# Reading a minibinder's interface with QueH

The target is QueH, a bacterial epoxyqueuosine reductase that carries out the last step in making the tRNA nucleoside queuosine. Its binding site is a patch of loops and short helical stretches, and the binder is a helical protein of 67 residues.

Target sequence: MSRLLLHLCCGPCATYPVPHLRGLGYDVTGLWFNPNVQPEAEHAQRQASARRYAELAGLPLIVLPYETERFLAATAGHEERPERCRRCYRLRLEETARVARREGFDIFSTTLLISPYQDLLALRDIGQEAAERHGVQYYGHSMRRGYSQRGPLARQYGLYLQQYCGCAHSRAEREAQLLQSHNPRPAQRAAETLCEQSFPSREASRPDSMGDEGRRR

Starting binder: MRRRERAAARVYKELSEEQKEKLEEDLGPDALNVIYAQLGIRGDPKFSEEEYEEIARRFVEEILKLQ

In silico complex, binder last:
Amino acid sequence: MSRLLLHLCCGPCATYPVPHLRGLGYDVTGLWFNPNVQPEAEHAQRQASARRYAELAGLPLIVLPYETERFLAATAGHEERPERCRRCYRLRLEETARVARREGFDIFSTTLLISPYQDLLALRDIGQEAAERHGVQYYGHSMRRGYSQRGPLARQYGLYLQQYCGCAHSRAEREAQLLQSHNPRPAQRAAETLCEQSFPSREASRPDSMGDEGRRR
Amino acid sequence: MRRRERAAARVYKELSEEQKEKLEEDLGPDALNVIYAQLGIRGDPKFSEEEYEEIARRFVEEILKLQ
């Protein structure tokens, strides 16, 4: 049975990929490495949620140090989308590949592949580059099929549903987006994204039920 | 309708039913909406409709290769 190391971007995002990958015959272990999540209190809350899911799913979980300074270094001078996010993907996928090689895993993947708000081709390409560099395989297929179950399963399991992707830049972008939604102009701008279904969540001032990694902002 | 929405719709309409089924196996029943979201992530607000179509076609082609 091939051993797969699965990077967890959050607890809710793991709820489909874990059973899916196990169904394909993989022996799955989770990896927690998210230096991008800011502030530290938010990182702690997301990590606790991932640990809770791992307990519920009987998922072995490797937890690396927070090390947010690595994210700051990786994105220094490249603090706008899309380059910021590509550097963020690279940081996390490179570390996942490195740990996979070191710990004797055959293949790695990431729960980022569930989200319609992530750059799926960038995740595929960057993960494949990391796999080649470290001599392991990469499962780079989209797992977006399970996205609609993310919210219901998170609520069922009592997992934290985050309101922005993770970094301070994405938090600021989300806050700016919410401010604009109290203004008629946001409807015109929002038509350029699939986040239109999430506008009621923003306007209702409740936790974003989409709980995705920040709807990119 | 915005340029991105039209581009996503046109590219999706070009697909055979078999291709749509394969795309939905990977992306779920909202495959068209996923294509649209990817244009916002990978594109630029200044892109023409044709430039958005090219991004959308590339995305679909790459997803279908994984099938």

All structures and binding changes here are a model's predictions, not experimental observations.

The site centres on the target's Pro116 to Arg124 and His141 to Arg145, which face the binder's second, third and fourth helices. Each round mutates the best design so far, called the reference, and is compared with it.

## 1. N33R

The binder's Asn33, in helix 3, has no steady contact with the target. Is the binder weaker or stronger with N33R?

Neither, by prediction, so the reference stays. The pose shifts, and the binder's Asp26 gains a backbone hydrogen bond to the target's Ser142, while Arg33 lands near the like-charged target Arg217. These effects may offset each other.

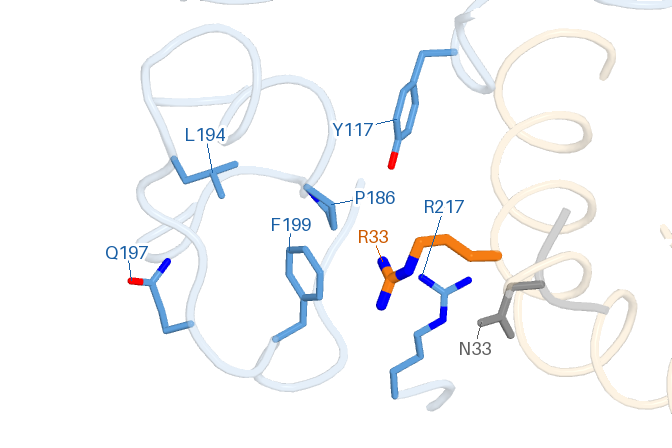
N33R near target Tyr117 and Arg217, with the old side chain gray, the new one orange and target residues blue. In every panel, a dashed line is a polar contact in that particular model; the text counts only contacts that most of the models share.

## 2. E62F

Glu62, in the binder's helix 4, rests against the target's Leu121 and Arg124 and forms a salt bridge with the arginine. If the reference acquires E62F, which way would binding move?

Downward, the model suggests, and the mutation is dropped. The variant cannot be placed reliably. Phenylalanine cannot form a salt bridge, but without a trustworthy structure that is only a possible contributor.

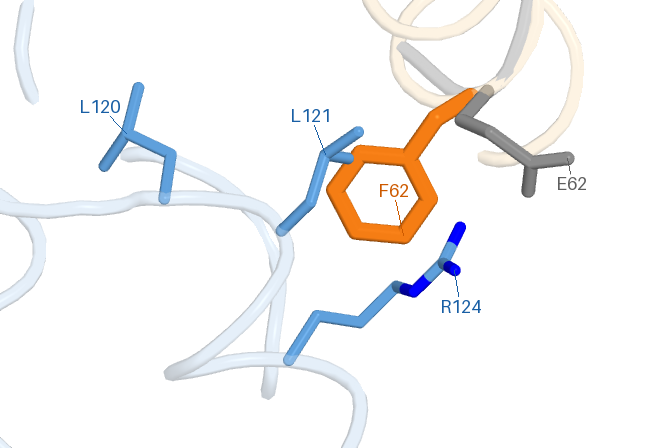
E62F laid onto the reference pose, with target Leu120, Leu121 and Arg124.

## 3. L27Q

The binder's Leu27, in helix 2, only grazes target Leu120, Ser142, Arg144 and Arg145. Does L27Q make the association less stable?

Yes, predicted stability falls, and the reference stands. No dependable pose emerges. Since the leucine's target contacts are so light, it may matter more as hydrophobic support for the binder's own helices, a role that polar glutamine would fill poorly.

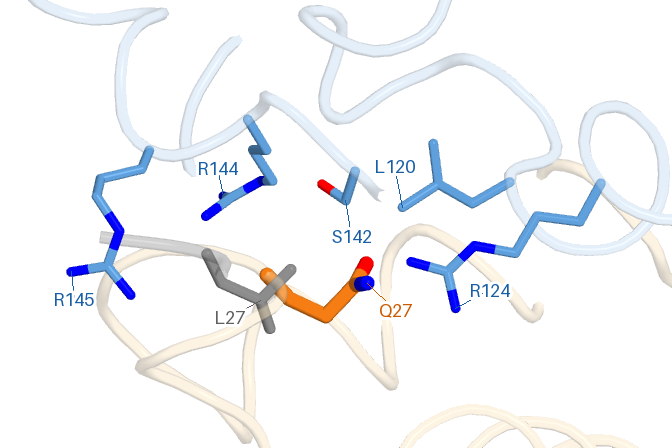
L27Q beside target Leu120, Ser142, Arg144 and Arg145.

## 4. R2A, E24Y and E62D

The binder's Arg2, in helix 1, brushes target Gln188. Glu24, in helix 2, has a backbone hydrogen bond to target Arg145, and Glu62 pairs with target Arg124. Would swapping the reference for the R2A, E24Y, E62D variant improve our hit?

No, it is a predicted setback and is discarded. The binder's placement is uncertain. Aspartate keeps the charge at position 62 but may be too short for the salt bridge, though any of these mutations could be responsible.

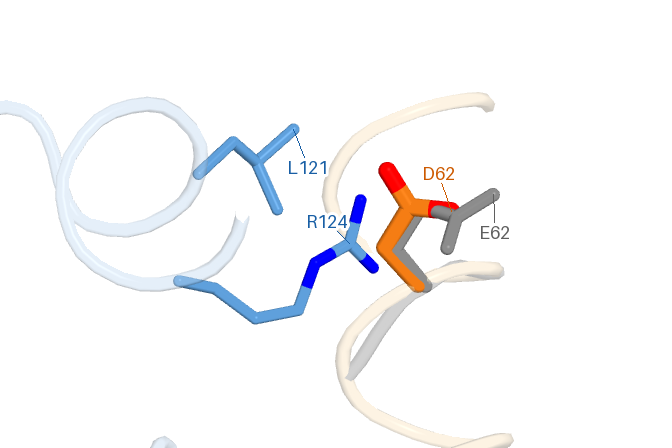
E62D laid onto the reference pose, with target Leu121 and Arg124.

## 5. V34W

Val34, in the binder's helix 3, sits against the target's Pro116 and Arg144. Weaker or stronger with V34W?

Weaker, according to the model, so valine stays. There is no reliable pose to inspect, but tryptophan's double ring is plausibly too bulky for a space that valine already occupies.

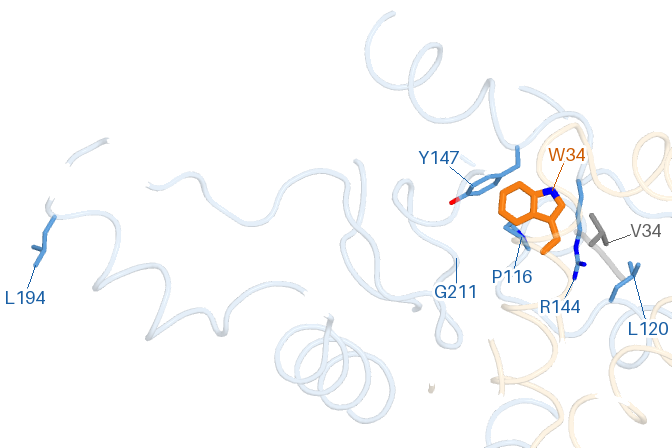
V34W among target Pro116, Leu120, Arg144 and Tyr147.

## 6. V34L

Suppose the same valine, against target Pro116 and Arg144, undergoes V34L. In which direction would binding move?

Probably nowhere: the prediction stays flat, and the reference is kept. A modestly larger aliphatic side chain seems easier to accommodate than tryptophan. This variant also lacks a dependable pose, however, so that reading is tentative.

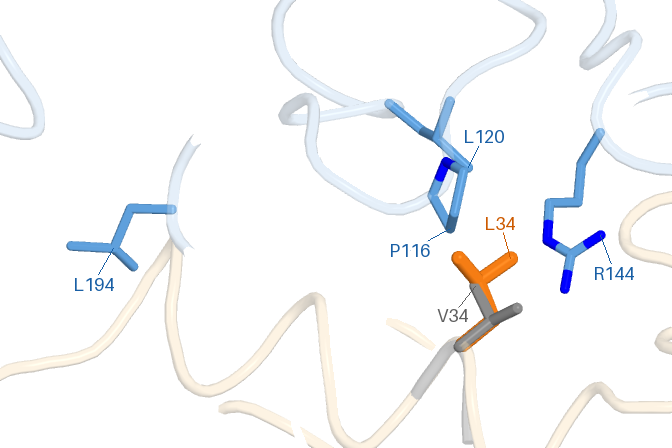
V34L with target Pro116, Leu120 and Arg144.

## 7. L27I and Y36I

The binder's Leu27 lightly touches target Leu120, Ser142, Arg144 and Arg145, while Tyr36, in helix 3, makes no lasting target contact. Do L27I and Y36I together destabilize the association?

No, computed stability is about the same, and neither is adopted. In a shifted pose, Ile27 still skims Leu120, Ser142 and Arg144, and Ile36 has no steady partner. Isoleucine probably preserves the hydrophobic character that glutamine removed.

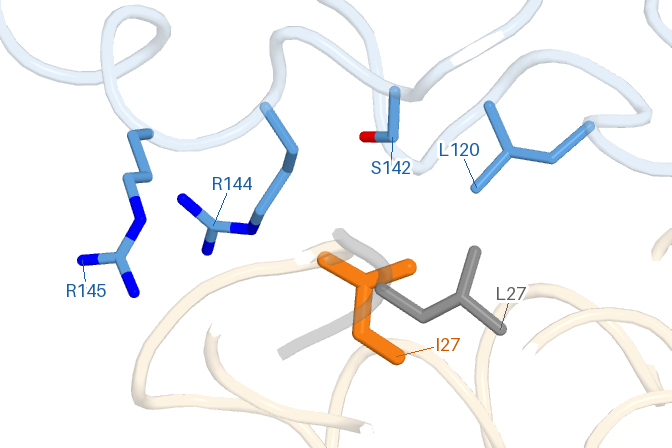
L27I beside target Leu120, Ser142, Arg144 and Arg145.

## 8. R4A and E62F

Arg4, in the binder's helix 1, brushes target Ala191, and Glu62 lies on target Leu121 and bridges to Arg124. Would the variant with R4A and E62F improve our hit?

No, it is a lateral change in the model, and the reference holds. The binder repositions, Ala4 has no steady contact, and Phe62 spreads across target Leu120, Leu121, Arg124, His141 and Ser142. This broader packing may compensate for the salt bridge, although the contacts do not explain why E62F fares differently alongside R4A.

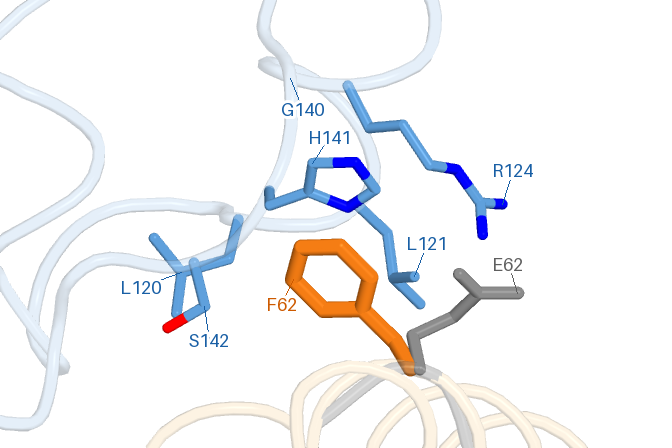
E62F with the old binder laid onto the new pose, showing target Leu120, Leu121, Arg124, His141 and Ser142.

## 9. L27K

The binder's Leu27 sits at the fringe of target Leu120, Ser142, Arg144 and Arg145. Does L27K leave the binder weaker or stronger?

Weaker, by prediction, and leucine remains. The model finds no convincing placement. Lysine would bring positive charge near the target's arginines, but neutral glutamine also lost ground, so reduced hydrophobicity is the simpler inference.

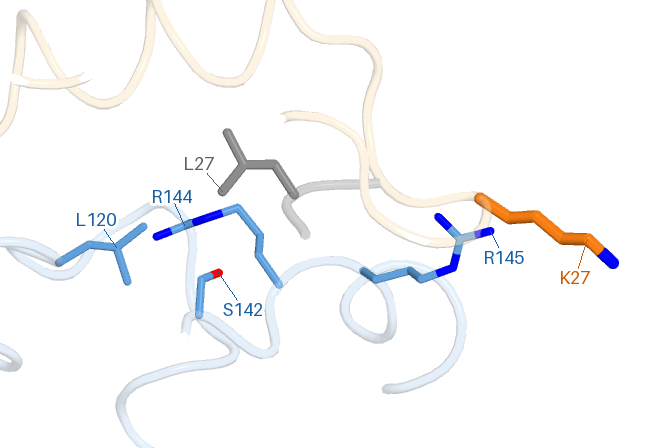
L27K laid onto the reference pose, with target Leu120, Ser142, Arg144 and Arg145.

## 10. R10K, A37I and R58Y

The binder's Arg10, in helix 1, and Arg58, in helix 4, have no steady target contacts. Ala37, in helix 3, just reaches target Pro116. If the reference acquires R10K, A37I and R58Y, where would binding go?

Sharply upward, the model predicts, and this variant becomes the reference. In an adjusted pose, Ile37 packs against target Pro116 and Tyr117, Tyr58 settles on Leu121, and Lys10 has no steady partner. Covering more nonpolar surface is the likely benefit, though no single mutation can be credited.

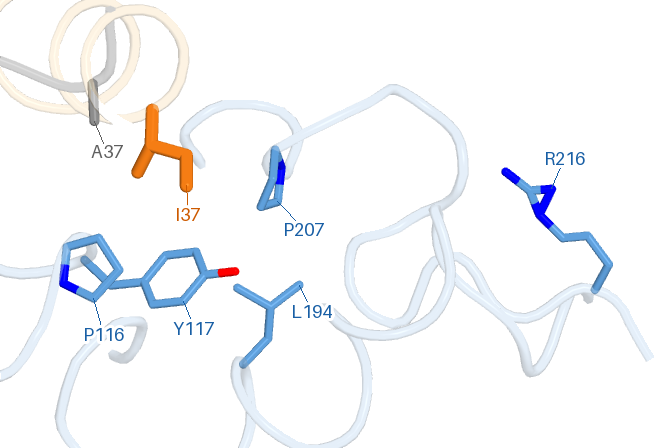
A37I with target Pro116 and Tyr117.

## 11. D26E

Asp26, in the binder's helix 2, makes only glancing contact with target His141, Ser142, Arg144 and Arg145. Does D26E make the association less stable?

No, it is predicted to become much more stable, and D26E is carried forward. With a shift in pose, Glu26 lies against target His141 and Ser142, hydrogen bonding to the histidine and to the serine's backbone. The charge is unchanged, so the extra methylene probably gives the carboxylate the reach it needs.

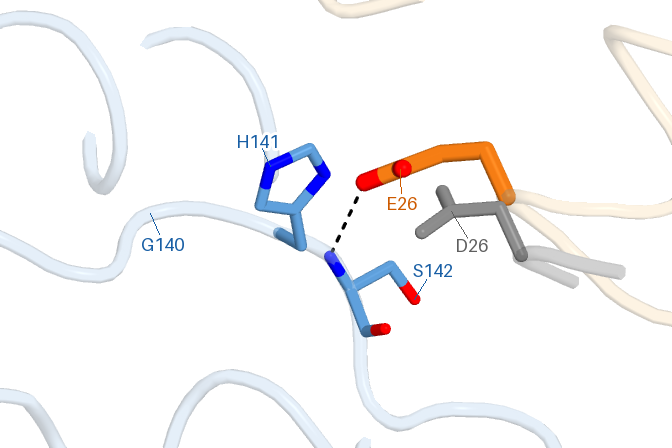
D26E beside target Gly140, His141 and Ser142.

## 12. I37V and R42K

In the binder's helix 3, Ile37 covers target Pro116 and Tyr117. Arg42 lies along target Asp119 and Leu121 and forms a salt bridge with Asp119, close to the like-charged Arg86. Would I37V with R42K improve our hit?

No, the model shows a large setback, and both are rejected. The pose moves, and Val37 keeps Tyr117 but loses Pro116. Lys42 retains the salt bridge and the proximity to Arg86, yet no longer packs against Asp119 or Leu121. Both mutations look conservative, but their combined loss of packing probably matters.

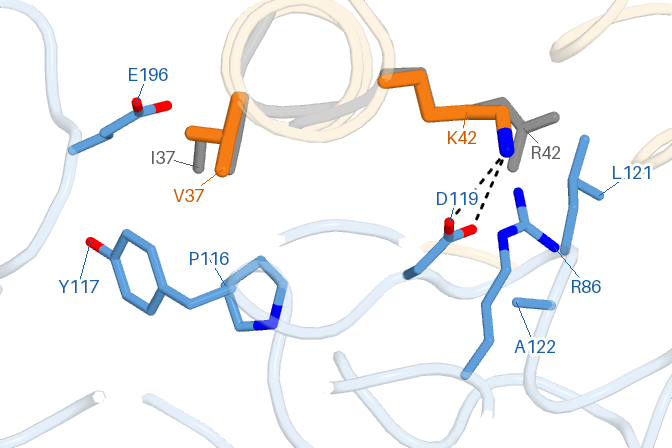
R42K and I37V with target Arg86, Pro116, Tyr117, Asp119 and Leu121.

## 13. I41V

The binder's Ile41, also in helix 3, rests on target Tyr117, Gln118 and Asp119. Weaker or stronger with I41V?

Neither, in the prediction, so isoleucine stays. After a change in pose, Val41 still meets Tyr117 and Asp119 but not Gln118, suggesting that this last contact contributes little.

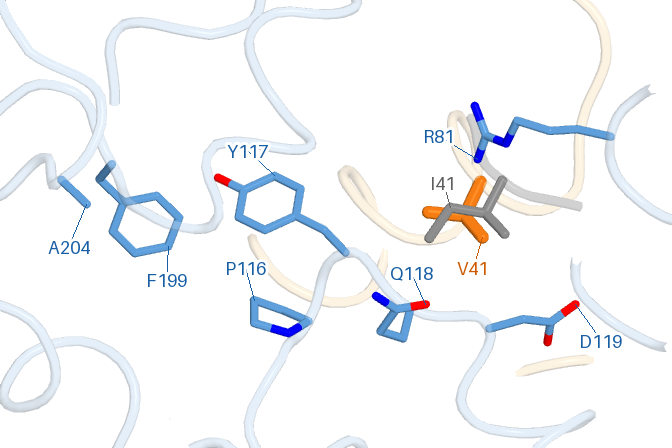
I41V against target Tyr117, Gln118 and Asp119.

## 14. G28R and N33Y

Gly28, in the loop after the binder's helix 2, grazes target Arg145, and Asn33 has no steady partner. Were the reference to acquire G28R and N33Y, which way would binding move?

Steeply downward, the model indicates, and the pair is dropped. No reliable pose is found. The loop may need glycine's flexibility, or the new arginine may repel Arg145, but the tyrosine's part cannot be separated out.

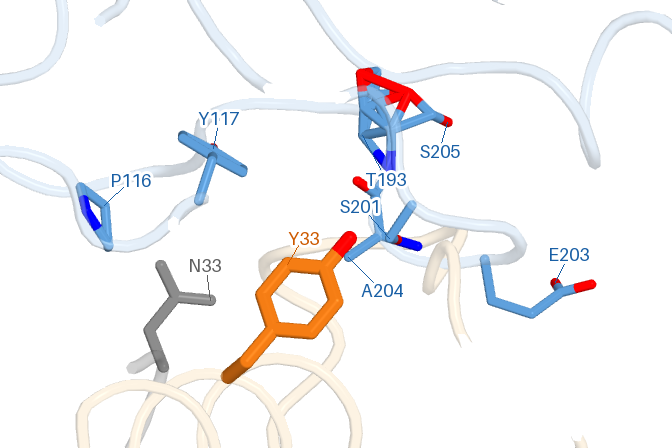
N33Y laid onto the reference pose, near target Pro116 and Tyr117.

## 15. R42L and L66S

The binder's Arg42 bridges to target Asp119 and packs against it and Leu121. Leu66, near the end of helix 4, leans on target Arg124. Do R42L and L66S make the association less stable?

Yes, modelled stability declines, and the reference is unchanged. In the altered pose, Leu42 hardly reaches Asp119 and Leu121, and Ser66 merely brushes His141. Losing the salt bridge and the packing at both positions probably outweighs any relief from removing a positive charge near target Arg86.

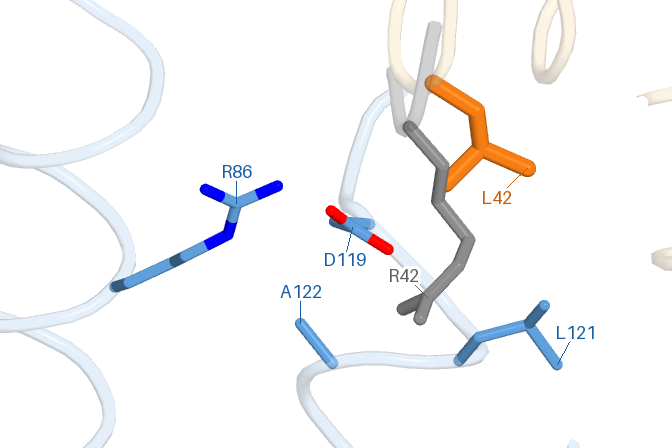
R42L with target Arg86, Asp119, Leu121 and Ala122.

## 16. E25D and N33R

Glu25, in the binder's helix 2, lightly touches target Arg145, while Asn33 has no lasting contact. Would swapping in the E25D, N33R variant improve our hit?

Yes, it is a predicted improvement and becomes the reference. The pose shifts, Asp25 still skims Arg145, and Arg33 brushes target Tyr117 and Arg206. The binder's Asp30 even loses a salt bridge to target Arg144, so the contacts do not explain the gain. N33R alone made no appreciable difference in round 1, on a different background.

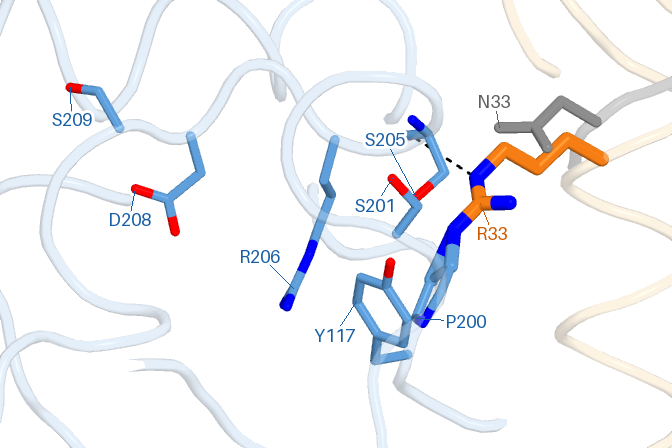
N33R near target Tyr117 and Arg206.

## 17. E26D, R33N and I37A

The binder's Glu26 hydrogen bonds to target His141 and Ser142, Arg33 grazes Tyr117 and Arg206, and Ile37 packs against Pro116 and Tyr117. Weaker or stronger with E26D, R33N and I37A?

Much weaker, the model predicts, and none is kept. The binder shifts, Asp26 loses the hydrogen bonds, and Asn33 has no steady contact. Ala37 still meets Pro116 and Tyr117, though with a smaller side chain. Given round 11, shortening residue 26 likely accounts for part of the drop.

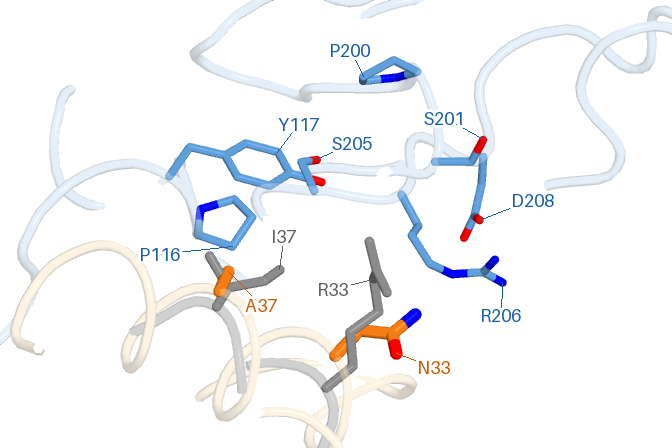
R33N and I37A with target Pro116, Tyr117 and Arg206.

## 18. F59M

Phe59, in the binder's helix 4, lies across target Leu120 and Leu121. If the reference acquires F59M, where would binding go?

Downward, by prediction, so phenylalanine stays. In the shifted pose, Met59 keeps Leu121 but loses Leu120. A broad, rigid ring apparently covers the neighbouring leucines better than a slender, flexible chain does.

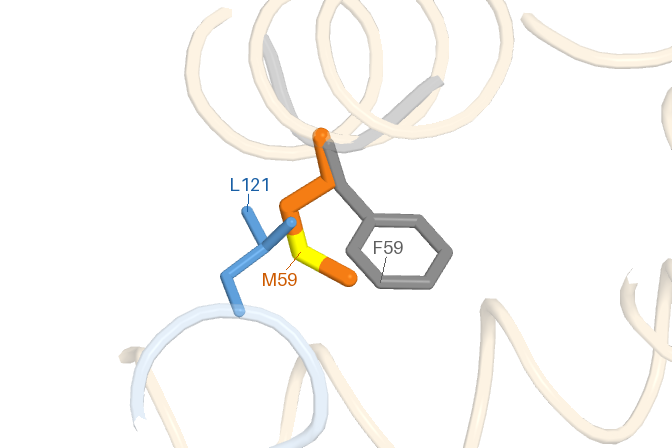
F59M with the old binder laid onto the new pose, beside target Leu121.

## What QueH asks of a binder

The best design is the variant from round 16, carrying R10K, E25D, D26E, N33R, A37I and R58Y. Its interface is modelled with confidence, and it is predicted to bind far better than the starting design.

Final binder: MRRRERAAAKVYKELSEEQKEKLEDELGPDALRVIYIQLGIRGDPKFSEEEYEEIARYFVEEILKLQ

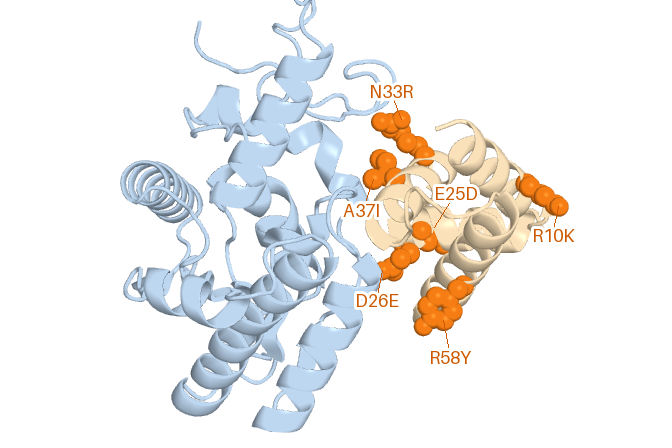
The final complex, with the target pale blue, the binder pale orange and side chains that differ from the start as orange spheres.

The predictions favor close nonpolar cover over the target's Pro116 to Leu121. In the binder's helix 3, this means a compact aliphatic residue at 34, isoleucine at 37, and isoleucine or valine at 41. From helix 4, Phe59 spans target Leu120 and Leu121, Tyr58 and Ile63 add to the cover on Leu121, and Leu66 rests on Arg124. The evidence for Ile37 and Tyr58 comes only from combined mutations.

Around that patch, the model favors polar side chains with enough reach. The clearest case is the binder's Glu26, bonding to target His141 and Ser142. Arg42 supplies both charge and packing at target Asp119, and Glu62 pairs with target Arg124, although phenylalanine is tolerated there in one combination. The binder's Gln38 hydrogen bonds to the backbone of target Pro116, Gln118 and Leu120, but is never varied.

The predictions argue against polar or charged residues at binder position 27, tryptophan at 34, aspartate at 26 and methionine at 59. They also discourage the combinations that replace Gly28 or Arg42, even when the positive charge at 42 is preserved.